Scientist: Which surface of the target, methionyl-tRNA formyltransferase from Nitrincola nitratireducens, does this 90-residue minibinder cover?

The target sequence is: MHLARHVRGLNPWPVAWCQLNDQILRVWDAQAIDTNTPHAEPGTLVAITKEQLIIAVGEGALALNTIQLPGHKAQPVSALLNGKHPFLLQQRFY

The starting binder is: SRPREIAALARKHGLAMVKAAREIPDEEERNRLVDKLIEEIKGMSKKELQSYYLTAAHEAVKAFEKNPDPEAMKKYSAMSERLGKWVASQ

The two are predicted to dock like this:
Amino acid sequence: MHLARHVRGLNPWPVAWCQLNDQILRVWDAQAIDTNTPHAEPGTLVAITKEQLIIAVGEGALALNTIQLPGHKAQPVSALLNGKHPFLLQQRFY
Amino acid sequence: SRPREIAALARKHGLAMVKAAREIPDEEERNRLVDKLIEEIKGMSKKELQSYYLTAAHEAVKAFEKNPDPEAMKKYSAMSERLGKWVASQ
């Protein structure tokens, strides 16, 4: 864990809540993407990078950097992806 | 179109919640705003509500990226939790 915040504007409070497979995920850090996003139904997991989950929205996409699974601490997506995780391309977040 | 109407309303509501988080210190007043926004979306289906909520979150994230404000982000987070819990309960 970095004791100092990496990015100006990183908030220690969740900025959104999403539902995946009946579980509520807390989103602690995200970036808004306004251009060059895949055309998909809102909530669709359209990309998984080494460090981000990219979720389609109405216009654009939401890039999730830090999320919290139920019963766990908030973690960078990169850390979650190195272990066992529930994320599959084209899943719908609700 | 219906999807565009939902997206437009979501952007409007996301910006309204950001503005309230920046400008309204009283939590009860912010909660009343969230409840009024909920009244405007009660006609949406469950899938439409999830699209609405994610789109509003996207707009809010965009707003805070342009003008970071940790105290407002804390207030927005509480508003978003209230709204999100209602959406999830539908």

Colleague: It covers several strands and their adjoining loops, mainly using its third and fourth helices. Nothing here has been made or tested; structures and binding effects alike are computed. Each design is compared with the template, meaning the best binder so far.

Scientist: I'm curious whether S80D leaves the target bound more firmly than the starting template does.

Colleague: No, less firmly, by prediction. Binder Ser80, on helix 4, only grazes target Val15 and Ala16, and with aspartate the complex has no reliable placement. A charge may be hard to accommodate so near nonpolar residues.

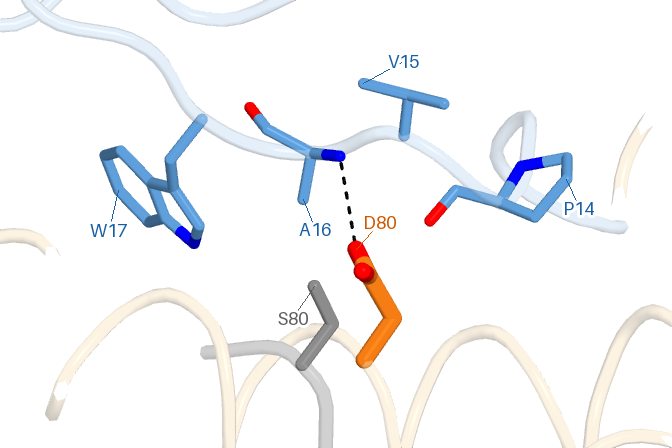
S80D near target Pro14, Val15, Ala16 and Trp17, with the old side chain gray, the new one orange and target residues blue. These views use one predicted model apiece and draw its polar contacts as dashes; the text goes by what most predictions agree on, which may be fewer bonds.

Scientist: True or false: Q50E would outperform the template.

Colleague: False, it is predicted to underperform. Binder Gln50, on helix 3, rests against target Tyr94. Glutamate is similar in shape, so its charge may be the difficulty, but the variant's position is too uncertain to tell.

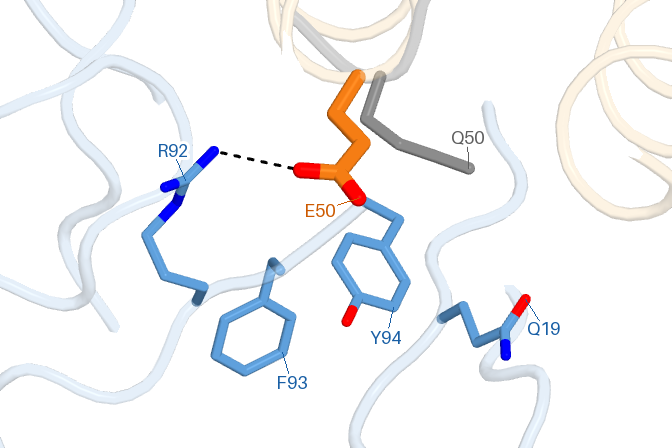
Q50E with target Gln19, Arg92, Phe93 and Tyr94.

Scientist: What verdict would you give H58Q, E81D and A88M together?

Colleague: Unfavourable; predicted binding goes down. Binder His58, on helix 3, lies against target Ala32, Val57, Ala61 and Leu62 and hydrogen-bonds to the backbone of Ile33 and Ala61. On helix 4, binder Glu81 touches target Trp17, and binder Ala88 touches target Ile24. No dependable complex emerges, and the three substitutions can't be judged separately.

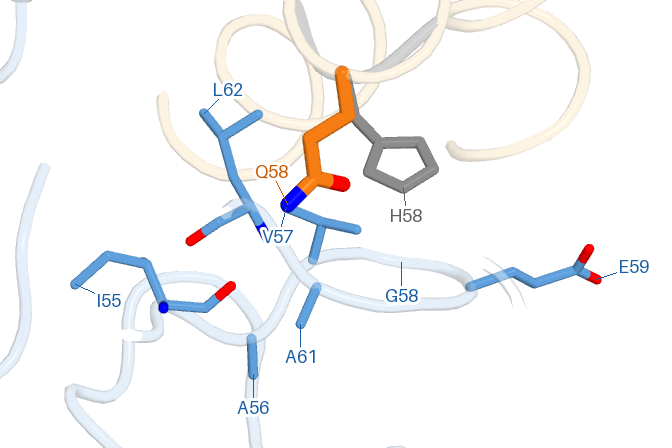
H58Q laid onto the earlier design's pose, near target Ile55, Val57, Ala61 and Leu62.

Scientist: Does H58Y leave the target bound more firmly?

Colleague: Yes, more firmly in the prediction, so it becomes the template. Binder Tyr58 lies on target Ala32, Val57, Gly60 and Ala61. The histidine's backbone hydrogen bonds go, as do binder Lys62's salt bridge to target Asp34 and binder Met73's contact with target Asn11. I infer that the broader ring covers these small residues well enough to compensate.

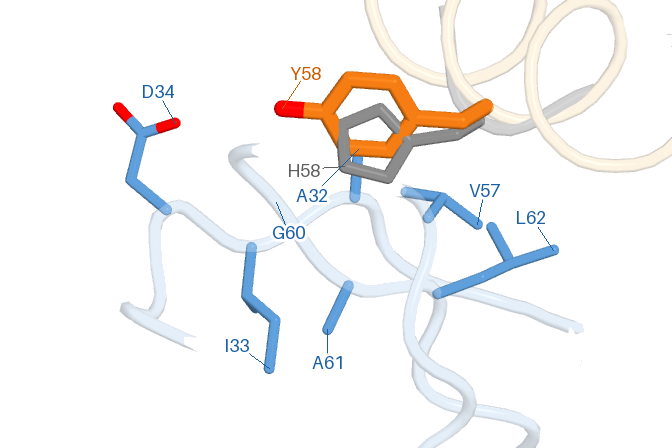
H58Y among target Ala32, Ile33, Asp34, Val57, Gly60 and Ala61.

Scientist: True or false: L54F with V61A and F64M would beat that template.

Colleague: False, it is expected to do far worse. All three sit on helix 3. Binder Leu54 skims target Pro42, Gly43, Ile55, Val57 and Phe93; binder Val61 fits against target Gln31, Ala32 and Leu62; and binder Phe64 meets target Leu3. Enlarging one side chain while trimming two leaves no credible binding arrangement, and no single substitution can be blamed.

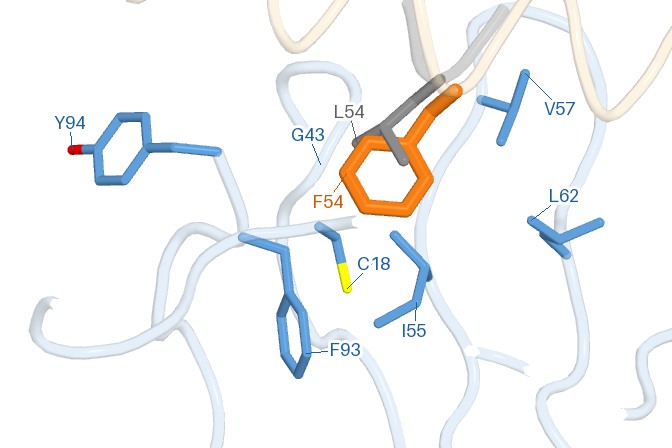
L54F with target Cys18, Gly43, Ile55, Val57, Phe93 and Tyr94.

Scientist: What is your verdict on A57Q?

Colleague: Favourable; predicted binding goes up, and this is the new template. Binder Ala57, on helix 3, hardly reaches target Ala16. Glutamine lies against target Ala16 and Trp17 and hydrogen-bonds to the Trp17 backbone, while binder Thr55 gains contact with target Val57. The longer side chain seems to span a gap and supply a polar partner for the strand.

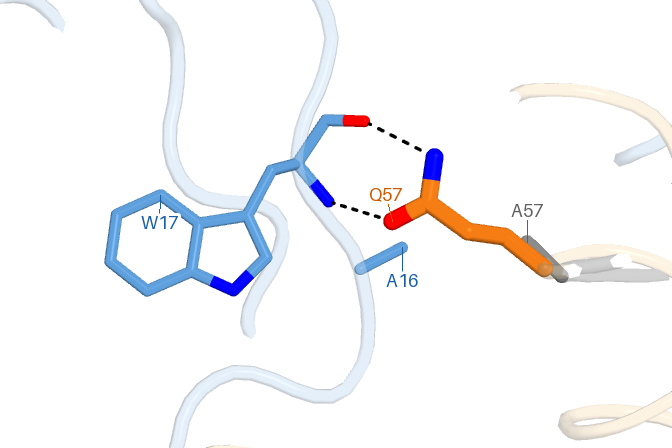
A57Q beside target Ala16 and Trp17.

Scientist: I'd like to know whether Y53E, K74I and S77M together tighten the hold.

Colleague: No, the modelled hold is far weaker. In the template, binder Tyr53 on helix 3 leans on target Trp17. On helix 4, binder Lys74 lies along target Trp13, and binder Ser77 hydrogen-bonds to the backbone of target Pro14. Methionine can't replace that hydroxyl, but with three substitutions and no trustworthy structure, the cause stays open.

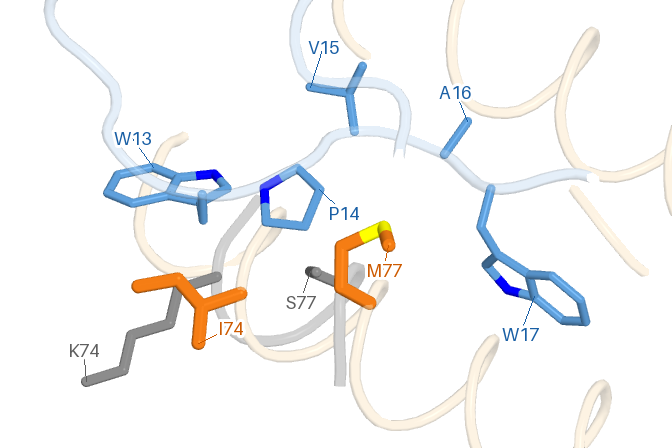
S77M and K74I near target Trp13, Pro14, Val15 and Trp17.

Scientist: True or false: S77L alone would outperform the template.

Colleague: False, it falls far short in the prediction. Leucine touches target Trp13, Pro14 and Val15, and binder Glu81 gains a salt bridge to target Arg26. But the hydrogen bond to target Pro14 disappears, binder Gln57 stops resting on target Trp17, and binder Thr55 leaves target Val57. This spot probably suits a small hydrogen-bond donor better than nonpolar bulk.

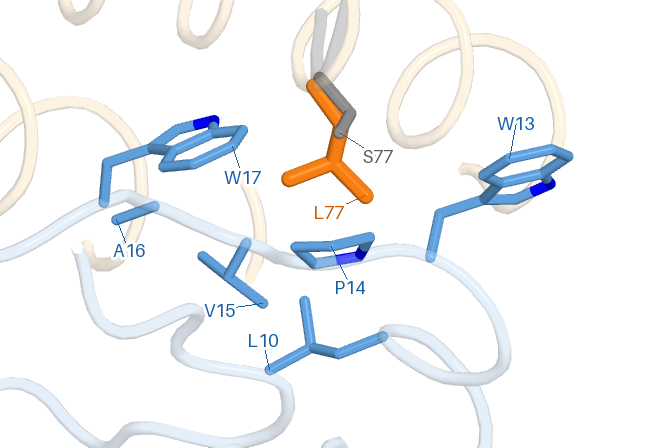
S77L against target Trp13, Pro14 and Val15.

Scientist: How would you judge S51I?

Colleague: Very unfavourable; computed binding drops sharply. Binder Ser51, on helix 3, touches target Pro42. Isoleucine does too, but the binder shifts: its Gln57 loses both the hydrogen bond and the packing with target Trp17, and its Thr55 loses target Val57. The branched side chain may need more room than this loop allows.

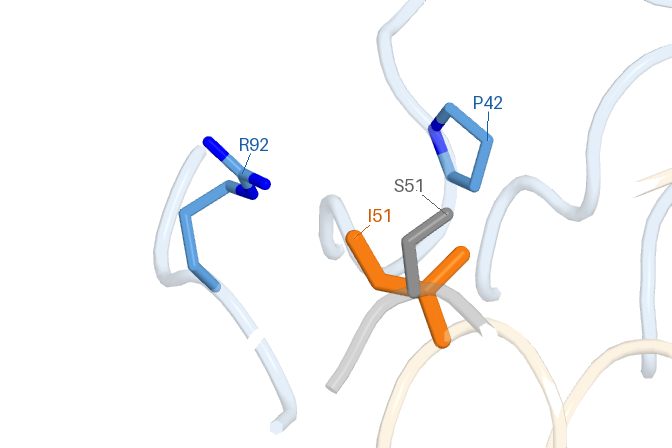
S51I with target Pro42 and Arg92.

Scientist: Would Y58R hold the target more firmly?

Colleague: No, far less firmly, according to the prediction. In the current template, binder Tyr58 covers target Ala32, Val57, Gly60, Ala61 and Leu62, and hydrogen-bonds to target Asp34 and the Ile33 backbone. Arginine could in principle pair with that aspartate, yet no convincing complex forms. A flexible, charged side chain is probably a poor replacement for a ring on this largely nonpolar patch.

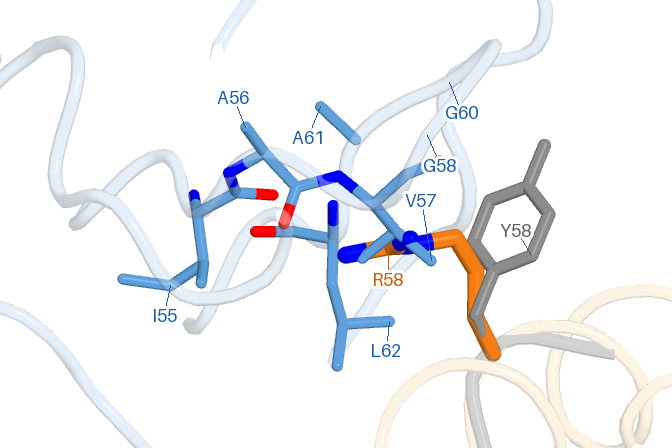
Y58R laid onto the earlier design's pose, near target Ile55, Val57, Gly60, Ala61 and Leu62.

Scientist: True or false: S80Y would improve on the template.

Colleague: False, it is predicted to be much worse. Binder Ser80 now just brushes target Trp17, and tyrosine leaves the binder's placement uncertain. Since aspartate also loses ground, I suspect this position needs something small and uncharged, however little it touches.

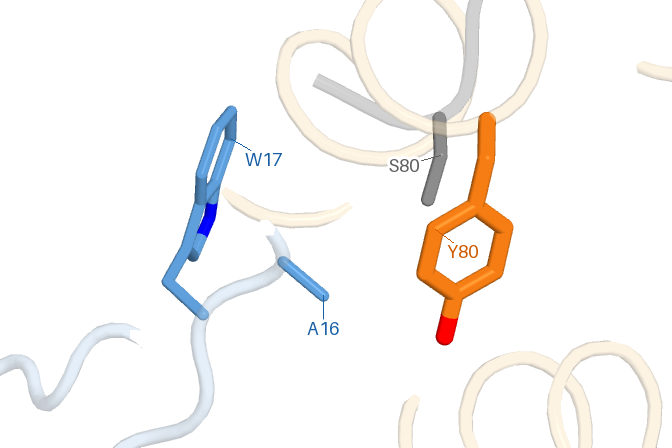
S80Y beside target Ala16 and Trp17.

Scientist: What verdict does E65N get?

Colleague: Neutral; predicted binding is about flat, so the template stays. Binder Glu65, on helix 3, contacts target Gln31 and Ala32 and hydrogen-bonds to the Ala32 backbone. Asparagine keeps that bond and adds one to the backbone of target Ala30. Elsewhere, binder Leu54 gains target Pro42, while binder Tyr53 loses target Trp17. Either polar side chain seems able to serve this strand.

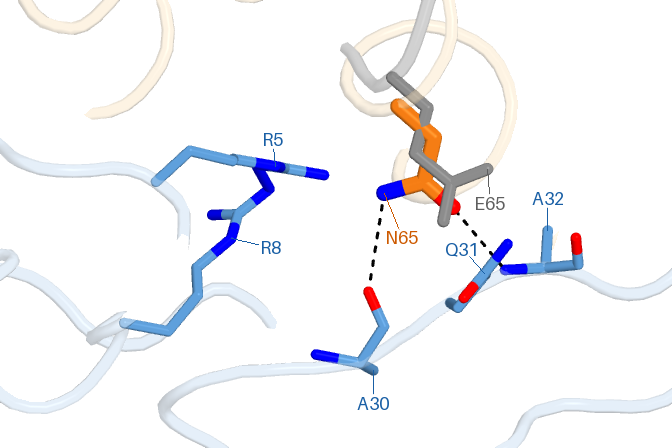
E65N with target Ala30, Gln31 and Ala32.

Scientist: I wonder whether V61W gives a firmer grip.

Colleague: No, the expected grip is far weaker. Binder Val61 nestles against target Gln31, Ala32 and Leu62, and with tryptophan no well-defined complex appears. The large ring system probably can't fit where valine does.

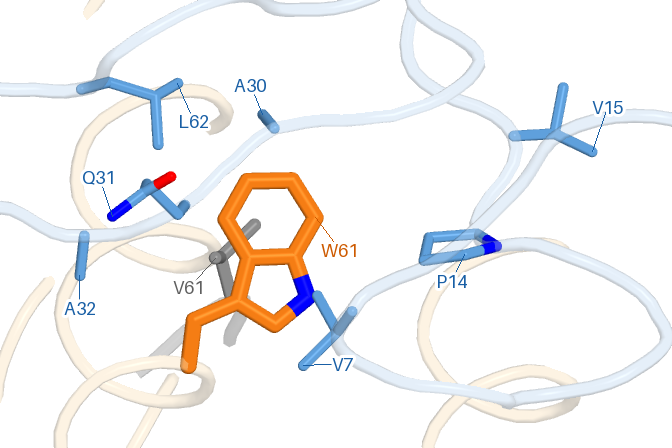
V61W among target Ala30, Gln31, Ala32 and Leu62.

Scientist: True or false: K62Y would outdo the template.

Colleague: False, it is predicted to lag far behind. Binder Lys62, on helix 3, touches target Ala32 and, in this template, again forms a salt bridge with target Asp34. Tyrosine keeps only the Ala32 contact, and binder Thr55 loses target Val57. Removing the charge may contribute, but H58Y gains despite losing that bridge, so the contacts don't fully explain the drop.

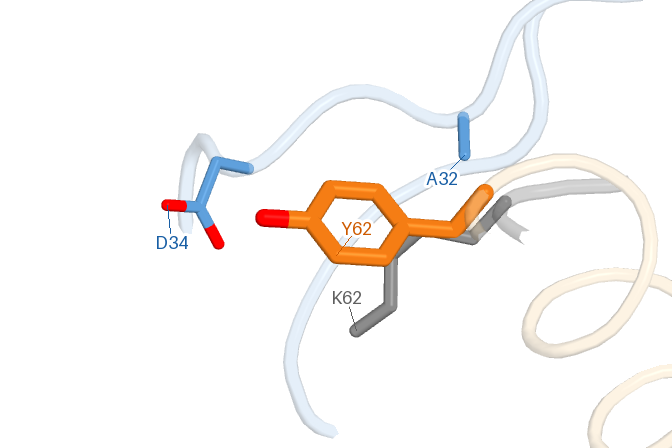
K62Y near target Ala32 and Asp34.

Scientist: And your verdict on Q57M?

Colleague: Unfavourable; modelled binding declines. Methionine keeps target Ala16 and reaches target Leu62, but gives up glutamine's contact and backbone hydrogen bond with target Trp17. Binder Lys85 picks up that tryptophan, while binder Thr55 loses target Val57. With alanine also predicted weaker, the amide seems to matter beyond length alone.

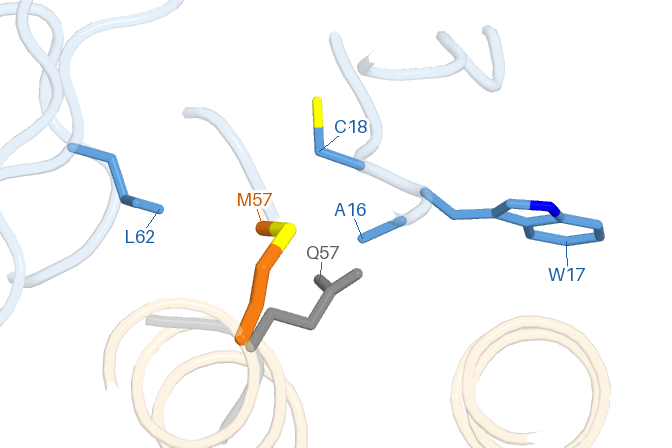
Q57M with target Ala16, Trp17, Cys18 and Leu62.

Scientist: Do Q50T, Y53M and L54F together leave the target more firmly bound?

Colleague: Yes, far more firmly by prediction, and all three enter the template. Binder Leu54 rests on target Val57, whereas phenylalanine reaches target Cys18, Gly43, Ile55, Phe93 and Tyr94, apparently filling a hydrophobic pocket. Binder Thr50 keeps the contact with target Tyr94, and binder Met53 has no lasting contact where tyrosine meets target Trp17.

Elsewhere, binder Tyr58 adds packing on target Ile33 and binder Val61 on target Ala30, while binder Thr55 leaves target Val57 and binder Gln57 no longer lies against target Trp17. The phenylalanine is a tempting explanation, but this design alone can't apportion credit.

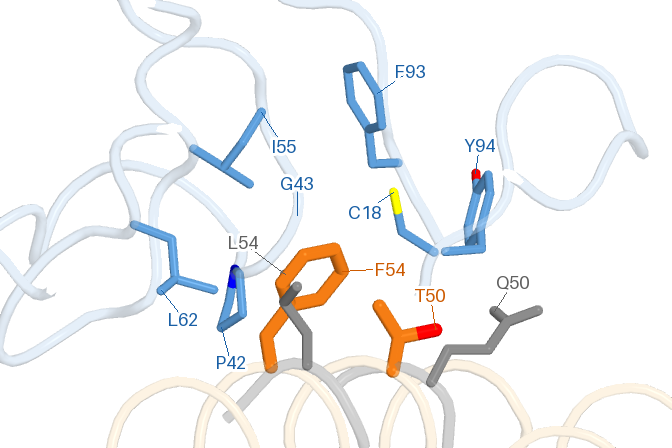
L54F and Q50T with target Cys18, Gly43, Ile55, Phe93 and Tyr94.

Scientist: True or false: K47E would outperform this template.

Colleague: False, the two are predicted to roughly tie, and the template is kept. Binder Lys47, on helix 3, forms a salt bridge with target Glu41. Glutamate brings a like charge near that residue but pairs with target Arg92 instead. With both charges nearby on the target, the effects plausibly balance.

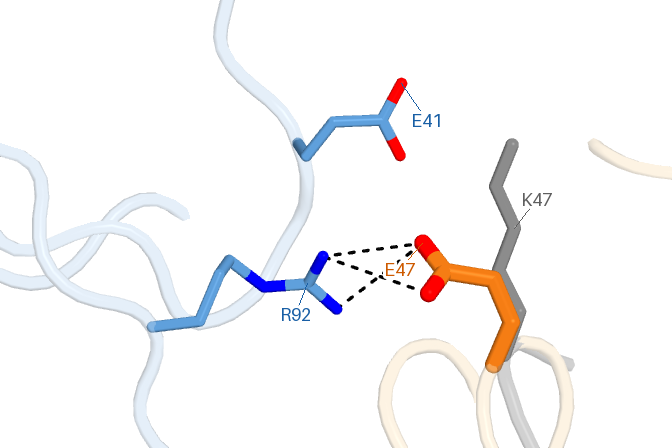
K47E with target Glu41 and Arg92.

Scientist: What verdict would you give T50R, F54I and Y58H together?

Colleague: Strongly unfavourable; predicted binding falls a long way. Binder Arg50 extends beyond target Tyr94 to Gly43, Arg92 and Phe93, putting two positive charges close together. Binder Ile54 keeps target Gly43 and Ile55 and adds Pro42 and Val57, but loses Cys18, Phe93 and Tyr94. Binder His58 makes backbone hydrogen bonds but covers less than tyrosine and lacks its bond to target Asp34. Any of these could contribute.

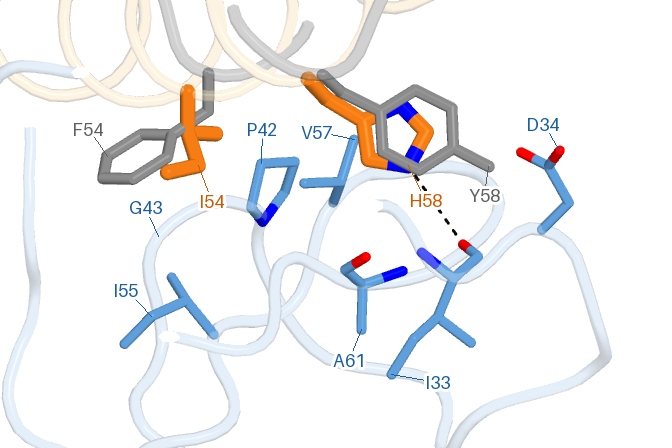
Y58H and F54I with target Ile33, Asp34, Pro42, Gly43, Ile55, Val57 and Ala61.

Scientist: I'm curious whether F54L alone makes the hold firmer.

Colleague: No, it is predicted to be far less firm. Binder Leu54 touches only target Pro42 and Val57, giving up the whole pocket around target Cys18, Ile55 and Phe93, and binder Val61 loses target Ala30. This isolates the phenylalanine as important in this template. Its earlier poor showing alongside V61A and F64M suggests that the benefit depends on the rest of the interface.

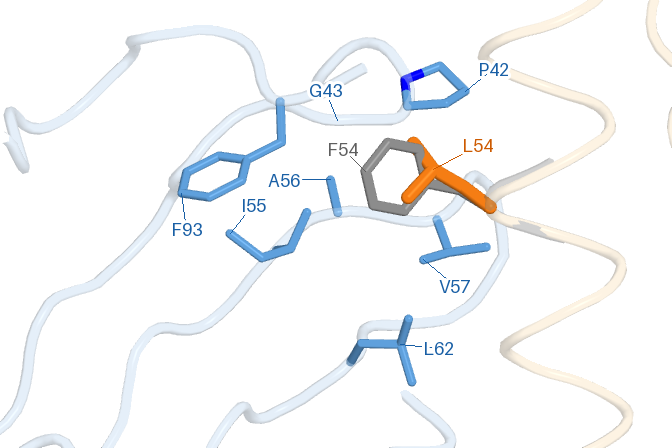
F54L with target Pro42, Gly43, Ile55, Val57 and Phe93.

Scientist: Which design is best overall?

Colleague: The one carrying H58Y, A57Q, Q50T, Y53M and L54F. It is predicted to bind far better than the start, with a confidently modelled interface.

Its sequence is: SRPREIAALARKHGLAMVKAAREIPDEEERNRLVDKLIEEIKGMSKKELTSYMFTAQYEAVKAFEKNPDPEAMKKYSAMSERLGKWVASQ

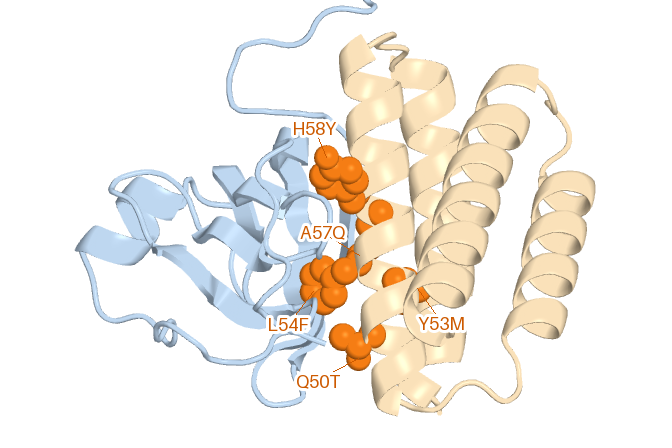
The whole final complex, with the target pale blue, the binder pale orange and side chains that differ from the start as orange spheres.

Scientist: So what does this target want from a binder?

Colleague: The predictions favour an interface carried by helix 3, with two aromatic anchors: binder Phe54 in the pocket of target Cys18, Gly43, Ile55, Phe93 and Tyr94, and binder Tyr58 across target Ala32, Val57 and Ala61, hydrogen-bonding to Ile33 and Asp34. Compact binder Val61 sits beside them against target Leu62.

They also favour polar side chains that meet the target's backbone: binder Gln57 at target Trp17, binder Glu65 or Asn65 at target Ala32, and binder Ser77 at target Pro14. Binder position 62 does better with lysine than tyrosine, while 47 accepts either charge.

The things they suggest avoiding are extra bulk at binder positions 51, 61, 77 and 80, negative charge at 50 or 80, and loss of the ring at 54 or 58.